Our target was an IPT/TIG domain-containing protein from a marine sediment metagenome.

The target sequence was: MGVKIGELTIALNGSNSSAISGRTLRTLSSIMIVAPAALDGTVTVQVPDGIGSSPTWVNLTRPSGSAAGHVDVTIGSSKAIILDSVPAHGLRVSSAASEDPAKVFPIFGEEKAHQ

The starting nanobody, numbered sequentially along its chain, was: QVQLQESGGGLVQAGGSLTLSCAVSGLISTIKAYGWFRQAPGKEREFVAAIRSRSGITYYTDSVKGRFTISRDNAKNTVFLQMNSLKPEDTAVYYCAAAKIVKKDNSFYPEDFDYWGQGTQVTVSS

This is the structural model for those sequences.
């Protein structure tokens, strides 16, 4: 179980959260994102498409249960997701809807081994 | 199921005021926003105003800002449109509508609304 390292917030009337910096992410071997109750839209996990100050954000995917497909990584209301391969450059969550009220996603991380 | 019934339309002189009401019934807990749309003869139905059901945040088309006010009563059964400083250009059938979701860009088009009333005529004379 890691320690709480912060929160991602989708502001009232918004759809995209703040981002976790690459600097923070590179200290972690894993990260857990916890969704609040009553999300209005489907929430995806997003990563930047490159290095820079204003990247385009793209959906993180995972292999599907079918043989060849990939599906977006999503987080359901009152659910958590664990990433064992931590993105190195940034991370945020994005809702398909305009959220009301604001939605807060607590974040927990395991620090990389010290050696 | 959500049912919407507008009332309060009529004939009014330019510069006058009118209050439209929309009685809402059914499974209203599923509704994220209520809106008013209007349709003038020969034109497409256009957005006028919307109100979020939980937070009460309001949205207006530019041509009605400062003149129209959307609101809900404390019982949450009725949506209102207060129309002041009416102009002949405001002449239209006004429709109440309800949406189960608000799009991420906070835009309001007729296709985004799931339930509609029958409409009430507002005519503004010179």
């Amino acid at each position: 179980m890691g320690v709480k390292i912060g929160e991602l917030t989708i502001a009232l009337n918004g759809s995209n959260s703040s981002a976790i910096s690459g600097r923070t992410l590179r200290t972690l071997s894993s990260i857990m994102i916890v969704a609040p109750a009553a999300l209005d839209g489907t929430v995806t996990v997003q990563v930047p498409d490159g290095i820079g100050s204003s990247p385009t954000w793209v959906n993180l995917t995972r292999p599907s249960g079918s043989a060849a497909g990939h599906v977006d990584v999503t987080i359901g209301s009152s659910k958590a997701i664990i990433l064992d391969s931590v993105p190195a450059h940034g991370l945020r969550v994005s809702s398909a809807a305009s959220e009301d009220p604001a939605k807060v996603f607590p974040i927990f991380g395991e620090e990389k081994a010290h050696q | 199921q959500v049912q919407l019934q507008e009332s309060g339309g009529g004939l009014v002189q330019a510069g006058g005021s009118l209050t439209l009401s929309c009685a809402v019934s059914g499974l209203i807990s599923t509704i994220k926003a209520y809106g008013w749309f209007r349709q003038a003869p020969g034109k497409e139905r256009e957005f006028v105003a919307a109100i979020r059901s939980r937070s009460g945040i309001t949205y207006y088309t530019d041509s009605v800002k400062g003149r129209f006010t959307i609101s809900r009563d404390n019982a949450k059964n009725t949506v209102f449109l207060q129309m002041n400083s009416l102009k002949p250009e405001d002449t239209a059938v006004y429709y109440c509508a309800a949406a189960k979701i608000v799009k991420k860009d906070n835009s309001f088009y007729p296709e985004d609304f799931d339930y509609w009333g029958q409409g009430t005529q507002v005519t503004v004379s010179s």

All structures and outcomes here were computed, and none was measured in an experiment.

We began in the binder's CDR3: when K104R was made, the nanobody was predicted to bind the target better. The lysine had simply rested against the target's S15 and A97. Arginine kept that packing, extended it to A96, and formed hydrogen bonds with S15, N16, S94 and the backbone of S95. Both side chains are long and positive, so the likely advantage lay in arginine's broad guanidinium tip, which can donate hydrogen bonds in several directions. This candidate became the running best.

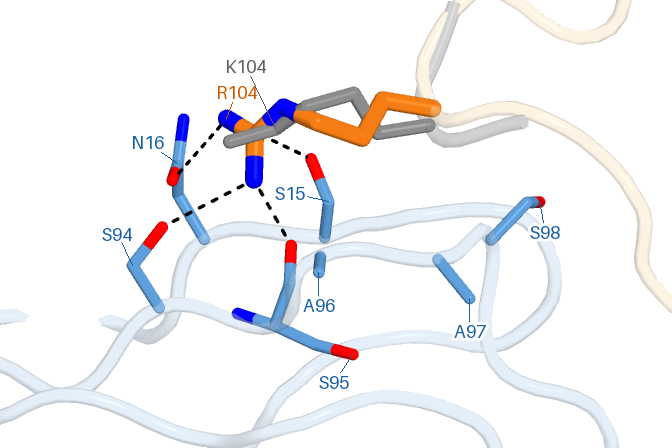
K104R is shown with target residues S15, N16 and S94 to S98, with the old side chain in gray, the new one in orange and the target's residues in blue. These views use one predicted model apiece and draw its polar contacts as dashes; some don't hold up in repeat predictions, and the text doesn't count them.

After S55W, in CDR2, the binder showed a large loss in predicted affinity relative to the running best. The serine had hydrogen-bonded to the target's D100 through its side chain and its backbone. With tryptophan, the complex could not be modelled reliably, so we had no new contacts to inspect. Plausibly, the big ring did not fit where a small hydroxyl had met a carboxylate. We kept the serine.

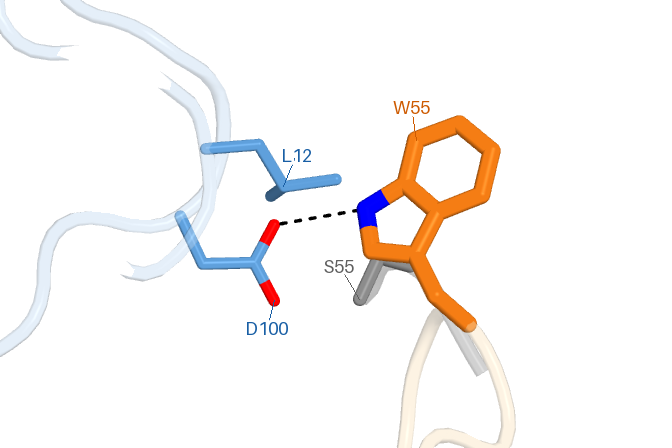
S55W is shown with the target's L12 and D100.

V102I, back in CDR3, was predicted to be strongly unfavorable for binding. Locally, little changed: isoleucine, like valine, lay against the target's S98 and made a backbone-to-backbone hydrogen bond with it. The losses appeared over in CDR2, where the binder's R52 gave up its packing on S98 and its hydrogen bond to that residue's backbone, and S55 lost its backbone hydrogen bond to D100. Perhaps a single extra carbon was enough to shift how the target loop sat against the binder. Valine stayed.

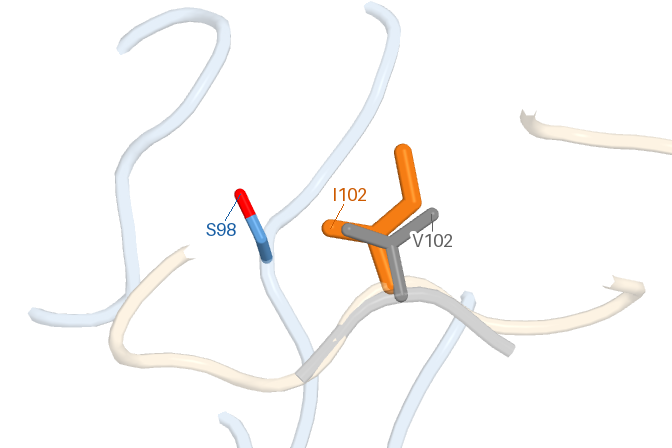
V102I is shown with the target's S98.

When R52M was made in CDR2, the binder was expected to bind less well. Consider how much this arginine had been doing: it hydrogen-bonded to the target's N13 and to the side chain and backbone of S98, packed against S98 and D100, and formed a salt bridge with D100. Methionine, long but uncharged, only leaned on N13.

The surroundings rearranged as well. The binder's K32 found the backbone of D100, and S55 traded its hydrogen bonds to D100 for one to N13, while I57 came away from the target's L12. The new contacts evidently did not make up for the missing ones, and we kept the arginine.

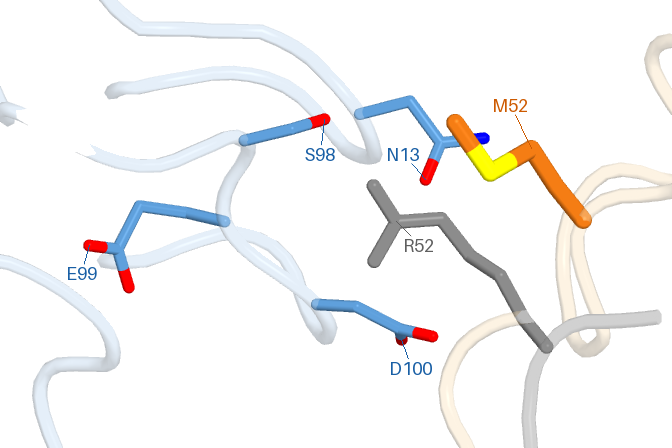
R52M is shown with the target's N13, S98, E99 and D100.

After R52T, modelled affinity also fell below that of the running best. Threonine only grazed the target's D100, leaving none of the arginine's hydrogen bonding to N13 and S98, and no salt bridge. It does carry a hydroxyl, but presumably on too short a stalk to reach those partners. The substitution was set aside.

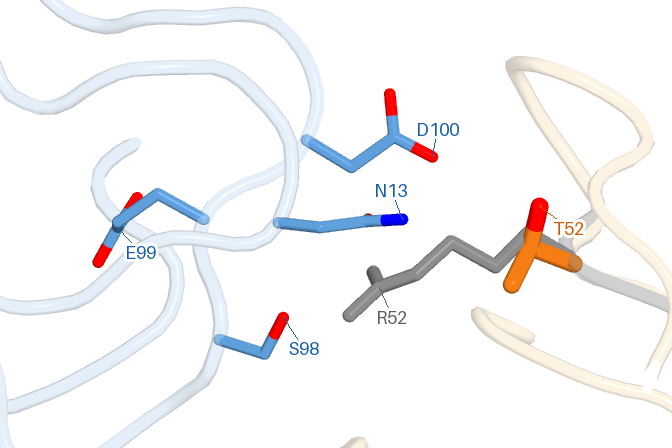
R52T is shown alongside target residues N13 and S98 to D100.

R104L, in CDR3, was computed to be highly unfavorable for binding. Leucine took away the polar tip that had engaged the target's S15, N16, S94 and S95, and no dependable binding arrangement emerged. With the target's A96 and A97 nearby, a hydrophobic residue might have looked reasonable, but the result suggested that this patch needed reach and hydrogen-bond donors too. R104 remained.

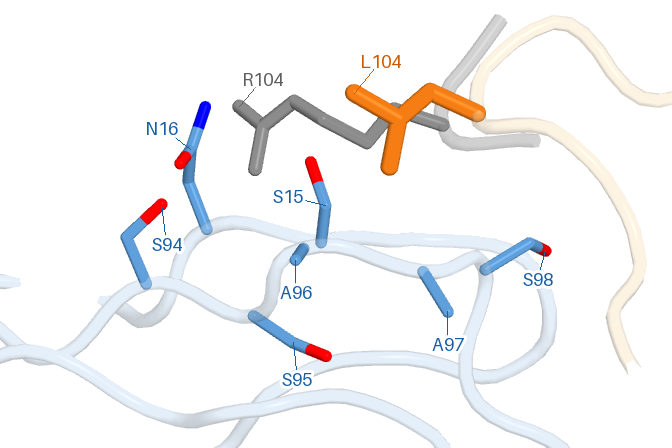
R104L is shown with the target's S15, N16 and S94 to S98.

When R52I was made, predicted binding became much weaker. The placement of the nanobody was too uncertain for us to describe its contacts. Chemically, a branched hydrocarbon can neither pair with the charge of the target's D100 nor hydrogen-bond to N13 and S98 as arginine had, which probably contributed. The running best was unchanged.

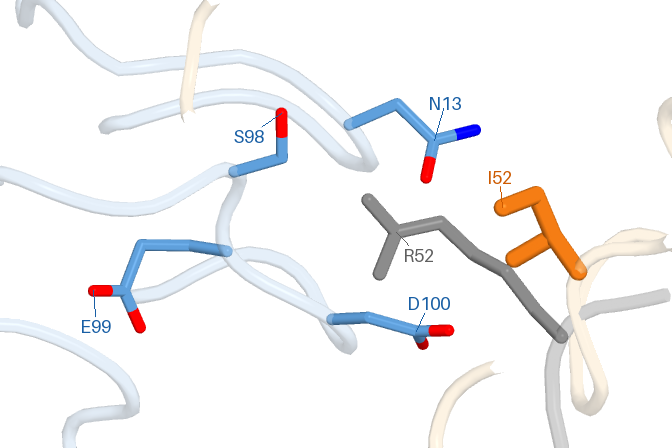
R52I is shown with N13, S98, E99 and D100 of the target.

After R52S, the binder showed a steep drop in computed affinity, again without a trustworthy model of the complex. Serine is polar, but it lacks the length and the charge with which arginine had linked the target's N13, S98 and D100. We could not tell from the contacts why it fared worse than the similar threonine. Arginine was retained.

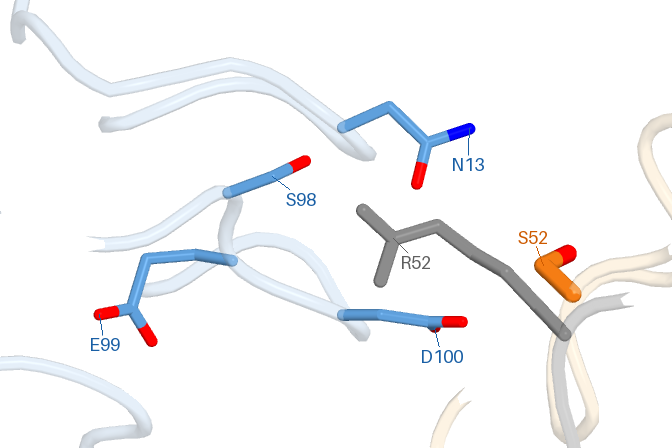
R52S is shown with target residues N13 and S98 to D100.

R54V, a little further along CDR2, was predicted to be favorable for binding. In the running best, this arginine had packed against the target's P101 without forming a salt bridge, and valine made only glancing contact with D100 and P101. Elsewhere, the binder's R52 gained a salt bridge to the target's D40 while losing its packing on S98, and S55 settled against L12. One reading was that removing a long, positive neighbor let R52 use its own charge more fully. This candidate, carrying K104R and R54V, became the running best.

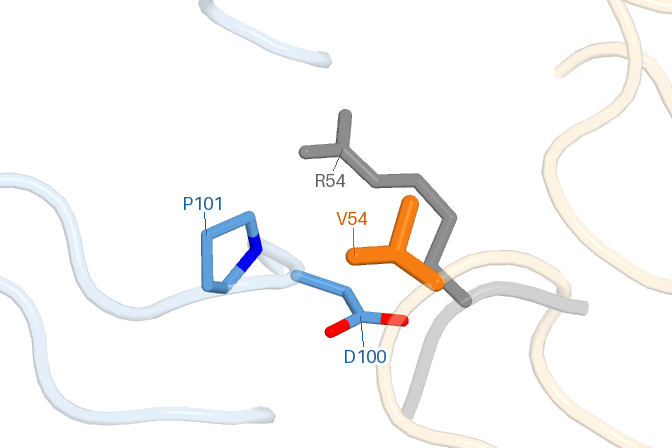
R54V is shown with the target's D100 and P101.

When V102F was made in CDR3, the binder was modelled as binding far more weakly. Phenylalanine preserved the valine's backbone hydrogen bond and packing with the target's S98. But the binder's S55 left L12, and its N106 lost a hydrogen bond to the backbone of N13. As with isoleucine, a larger side chain kept the local contacts while more distant ones slipped, suggesting that there was little spare room here. We stayed with valine.

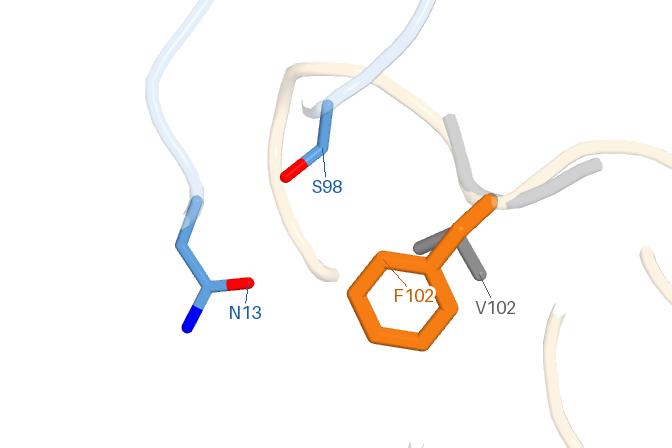
V102F is shown with the target's N13 and S98.

After N106S, also in CDR3, predicted affinity fell far below that of the running best. Asparagine had bridged separate target loops, hydrogen-bonding to the backbone of N13 on one side and to S98 on the other. Serine held on to S98 alone. The amide's shape and reach probably helped it hold those loops together against the binder, and it was kept.

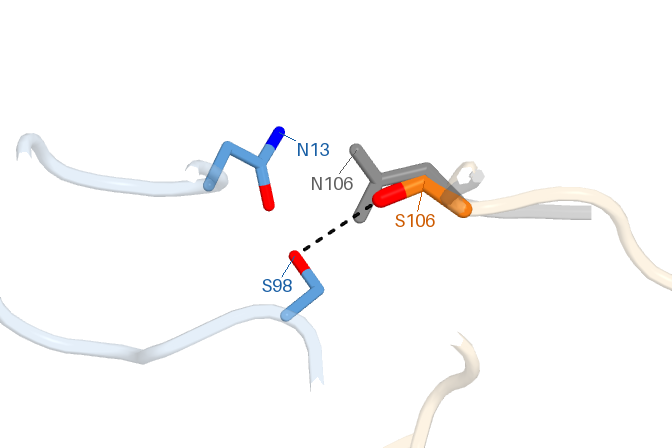
N106S is shown with target residues N13 and S98.

R52Q was expected to be strongly unfavorable for binding. Glutamine retained a hydrogen bond to the target's N13 and packing against D100, and the binder's K32 picked up a hydrogen bond to the D100 backbone. Gone, however, were the hydrogen bonds to S98 and the salt bridges to D40 and D100. Every replacement tried here had removed the positive charge and arginine's full reach, a likely common cause of the losses, although the contacts did not explain their differing sizes. R52 stayed in place.

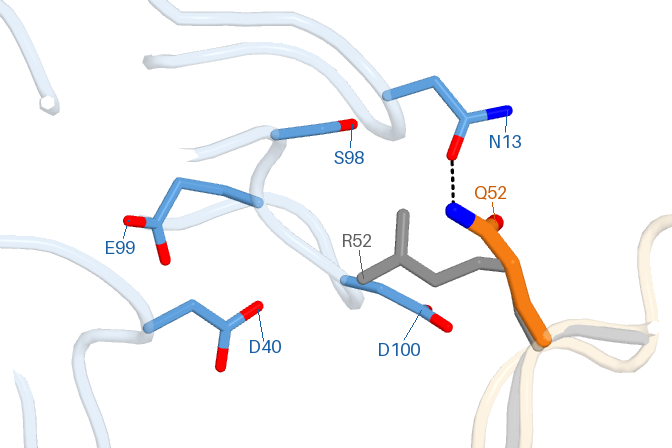
R52Q is shown with the target's N13, D40 and S98 to D100.

When R104Y was made, the nanobody was predicted to bind worse than the running best. Tyrosine lay against the target's A97 and made a backbone-to-backbone hydrogen bond with A96, while the binder's V54 drew closer to D100. Yet the arginine's hydrogen bonds to N16, S94 and the S95 backbone disappeared, along with its packing on S15 and A96. A rigid ring with one hydroxyl apparently could not serve this spread of polar groups, so we kept arginine.

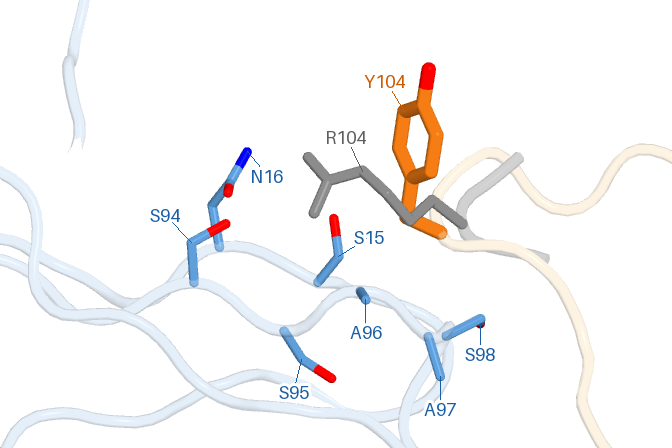
R104Y is shown with target residues S15, N16 and S94 to S98.

After Y59N, in CDR2, the binder showed roughly the same computed affinity as the running best. Tyrosine had hydrogen-bonded to the target's N13, whereas the shorter asparagine made no lasting contact with the target. That hydrogen bond therefore seemed dispensable, perhaps because the binder's R52 and N106 also engaged N13. With nothing gained, the substitution was not carried forward.

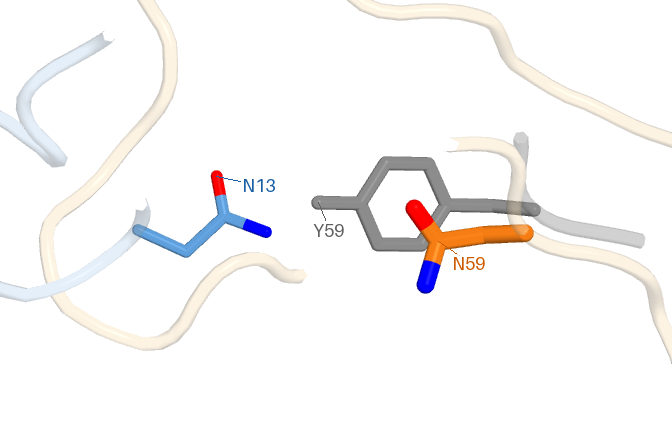
Y59N is shown with the target's N13.

V54I was predicted to be essentially neutral for binding. Isoleucine packed against the target's D100 and P101, which valine had only brushed. Since the original arginine had also packed here and fared worse than valine, closer contact at this spot did not appear to be worth much in itself. Valine remained in the running best.

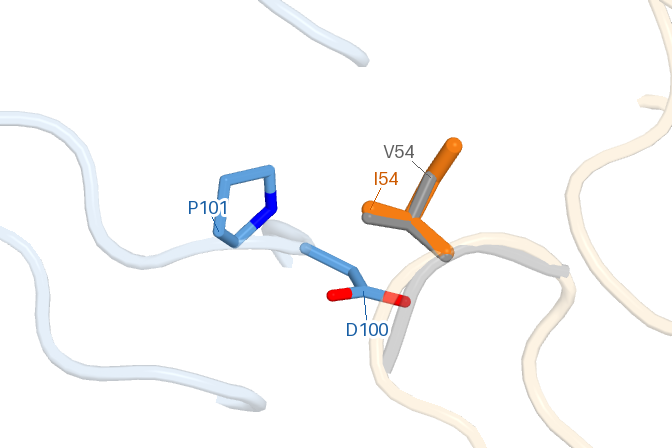
V54I is shown with target residues D100 and P101.

When I57Y was made in CDR2, the binder was expected to bind the target better. Isoleucine had rested on the target's L12, and tyrosine covered both L12 and N13. The binder's Y59 now packed against N13 too, and V54 against D100. A flat aromatic ring can lie across a leucine and the face of an amide, and that broader fit probably helped seat CDR2. This candidate became the running best, adding I57Y to K104R and R54V.

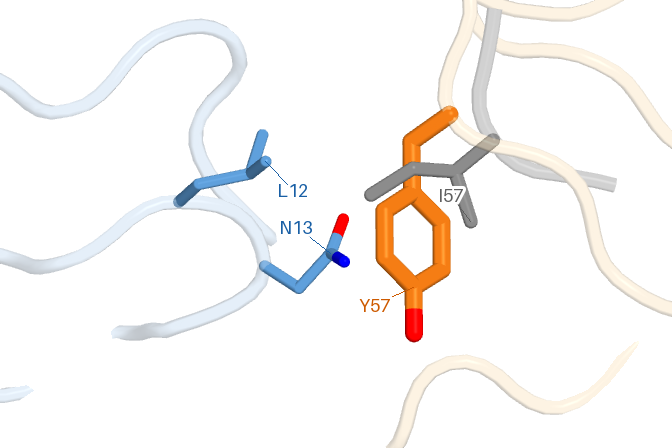
I57Y is shown with the target's L12 and N13.

After N106T, in CDR3, the binder lost modelled affinity relative to the running best. Threonine reproduced the asparagine's hydrogen bonds to the target's S98 and the backbone of N13, so the contacts did not explain the loss. It did fare less badly than serine had, consistent with that bridge mattering, though on a different running best. We retained asparagine.

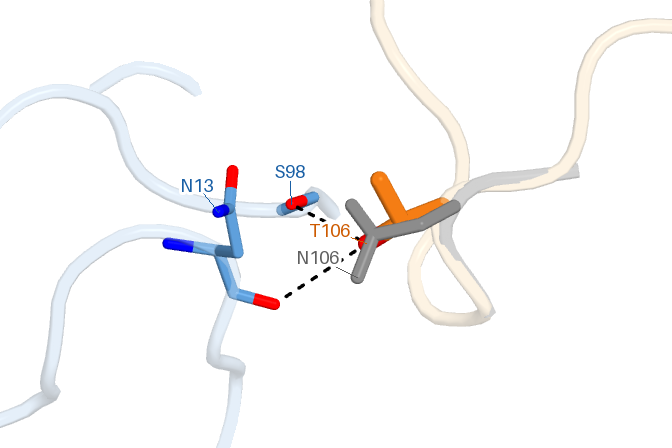
N106T is shown with N13 and S98 of the target.

Y59W, in CDR2, was computed to be about neutral for binding. Tryptophan kept the tyrosine's packing on the target's N13 but not its hydrogen bond, and the binder's V54 eased away from D100. With both a smaller and a larger residue tolerated, position 59 looked forgiving. The running best kept its tyrosine.

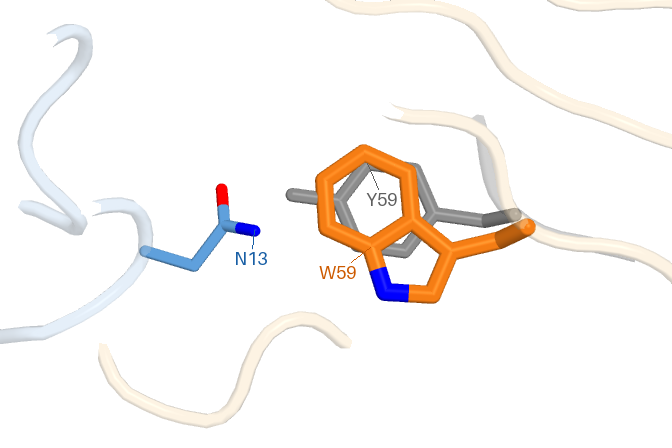
Y59W is shown with target residue N13.

The best design overall thus carried R54V, I57Y and K104R. Its interface was modelled with confidence, and it was predicted to bind far better than the starting nanobody.

Its sequence was: QVQLQESGGGLVQAGGSLTLSCAVSGLISTIKAYGWFRQAPGKEREFVAAIRSVSGYTYYTDSVKGRFTISRDNAKNTVFLQMNSLKPEDTAVYYCAAAKIVKRDNSFYPEDFDYWGQGTQVTVSS

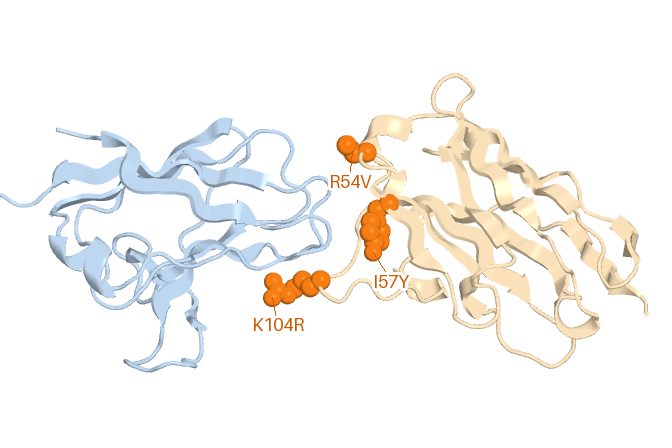
The whole final complex is shown with the target in pale blue, the binder in pale orange and the side chains that differ from the start as orange spheres.

So what did this target want from a binder? The predictions favored long, positive hydrogen-bond donors at binder positions 52 and 104. R52 paired with the target's acidic D40 and D100 while holding N13 and S98, and R104 lay along A96 and A97 to reach N16, S94 and the S95 backbone. Between the target's N13 and S98, the predictions favored an asparagine at binder position 106. They also preferred a compact valine at 102 against S98, a small polar serine at 55 beside D100, a modest hydrophobic residue at 54 near P101, and a tyrosine at 57 across L12 and N13. Position 59 was flexible. The binder's K32 formed a salt bridge with D40 and its I101 packed on A97, but neither was varied.

The predictions argued against uncharged replacements at 52 or 104, added bulk at 55 or 102, and exchanging the amide at 106 for a short hydroxyl side chain. Nor did they reward positive charge everywhere: arginine was favored where its tip found partners on the target, and at position 54, where it only packed, valine was predicted to serve better.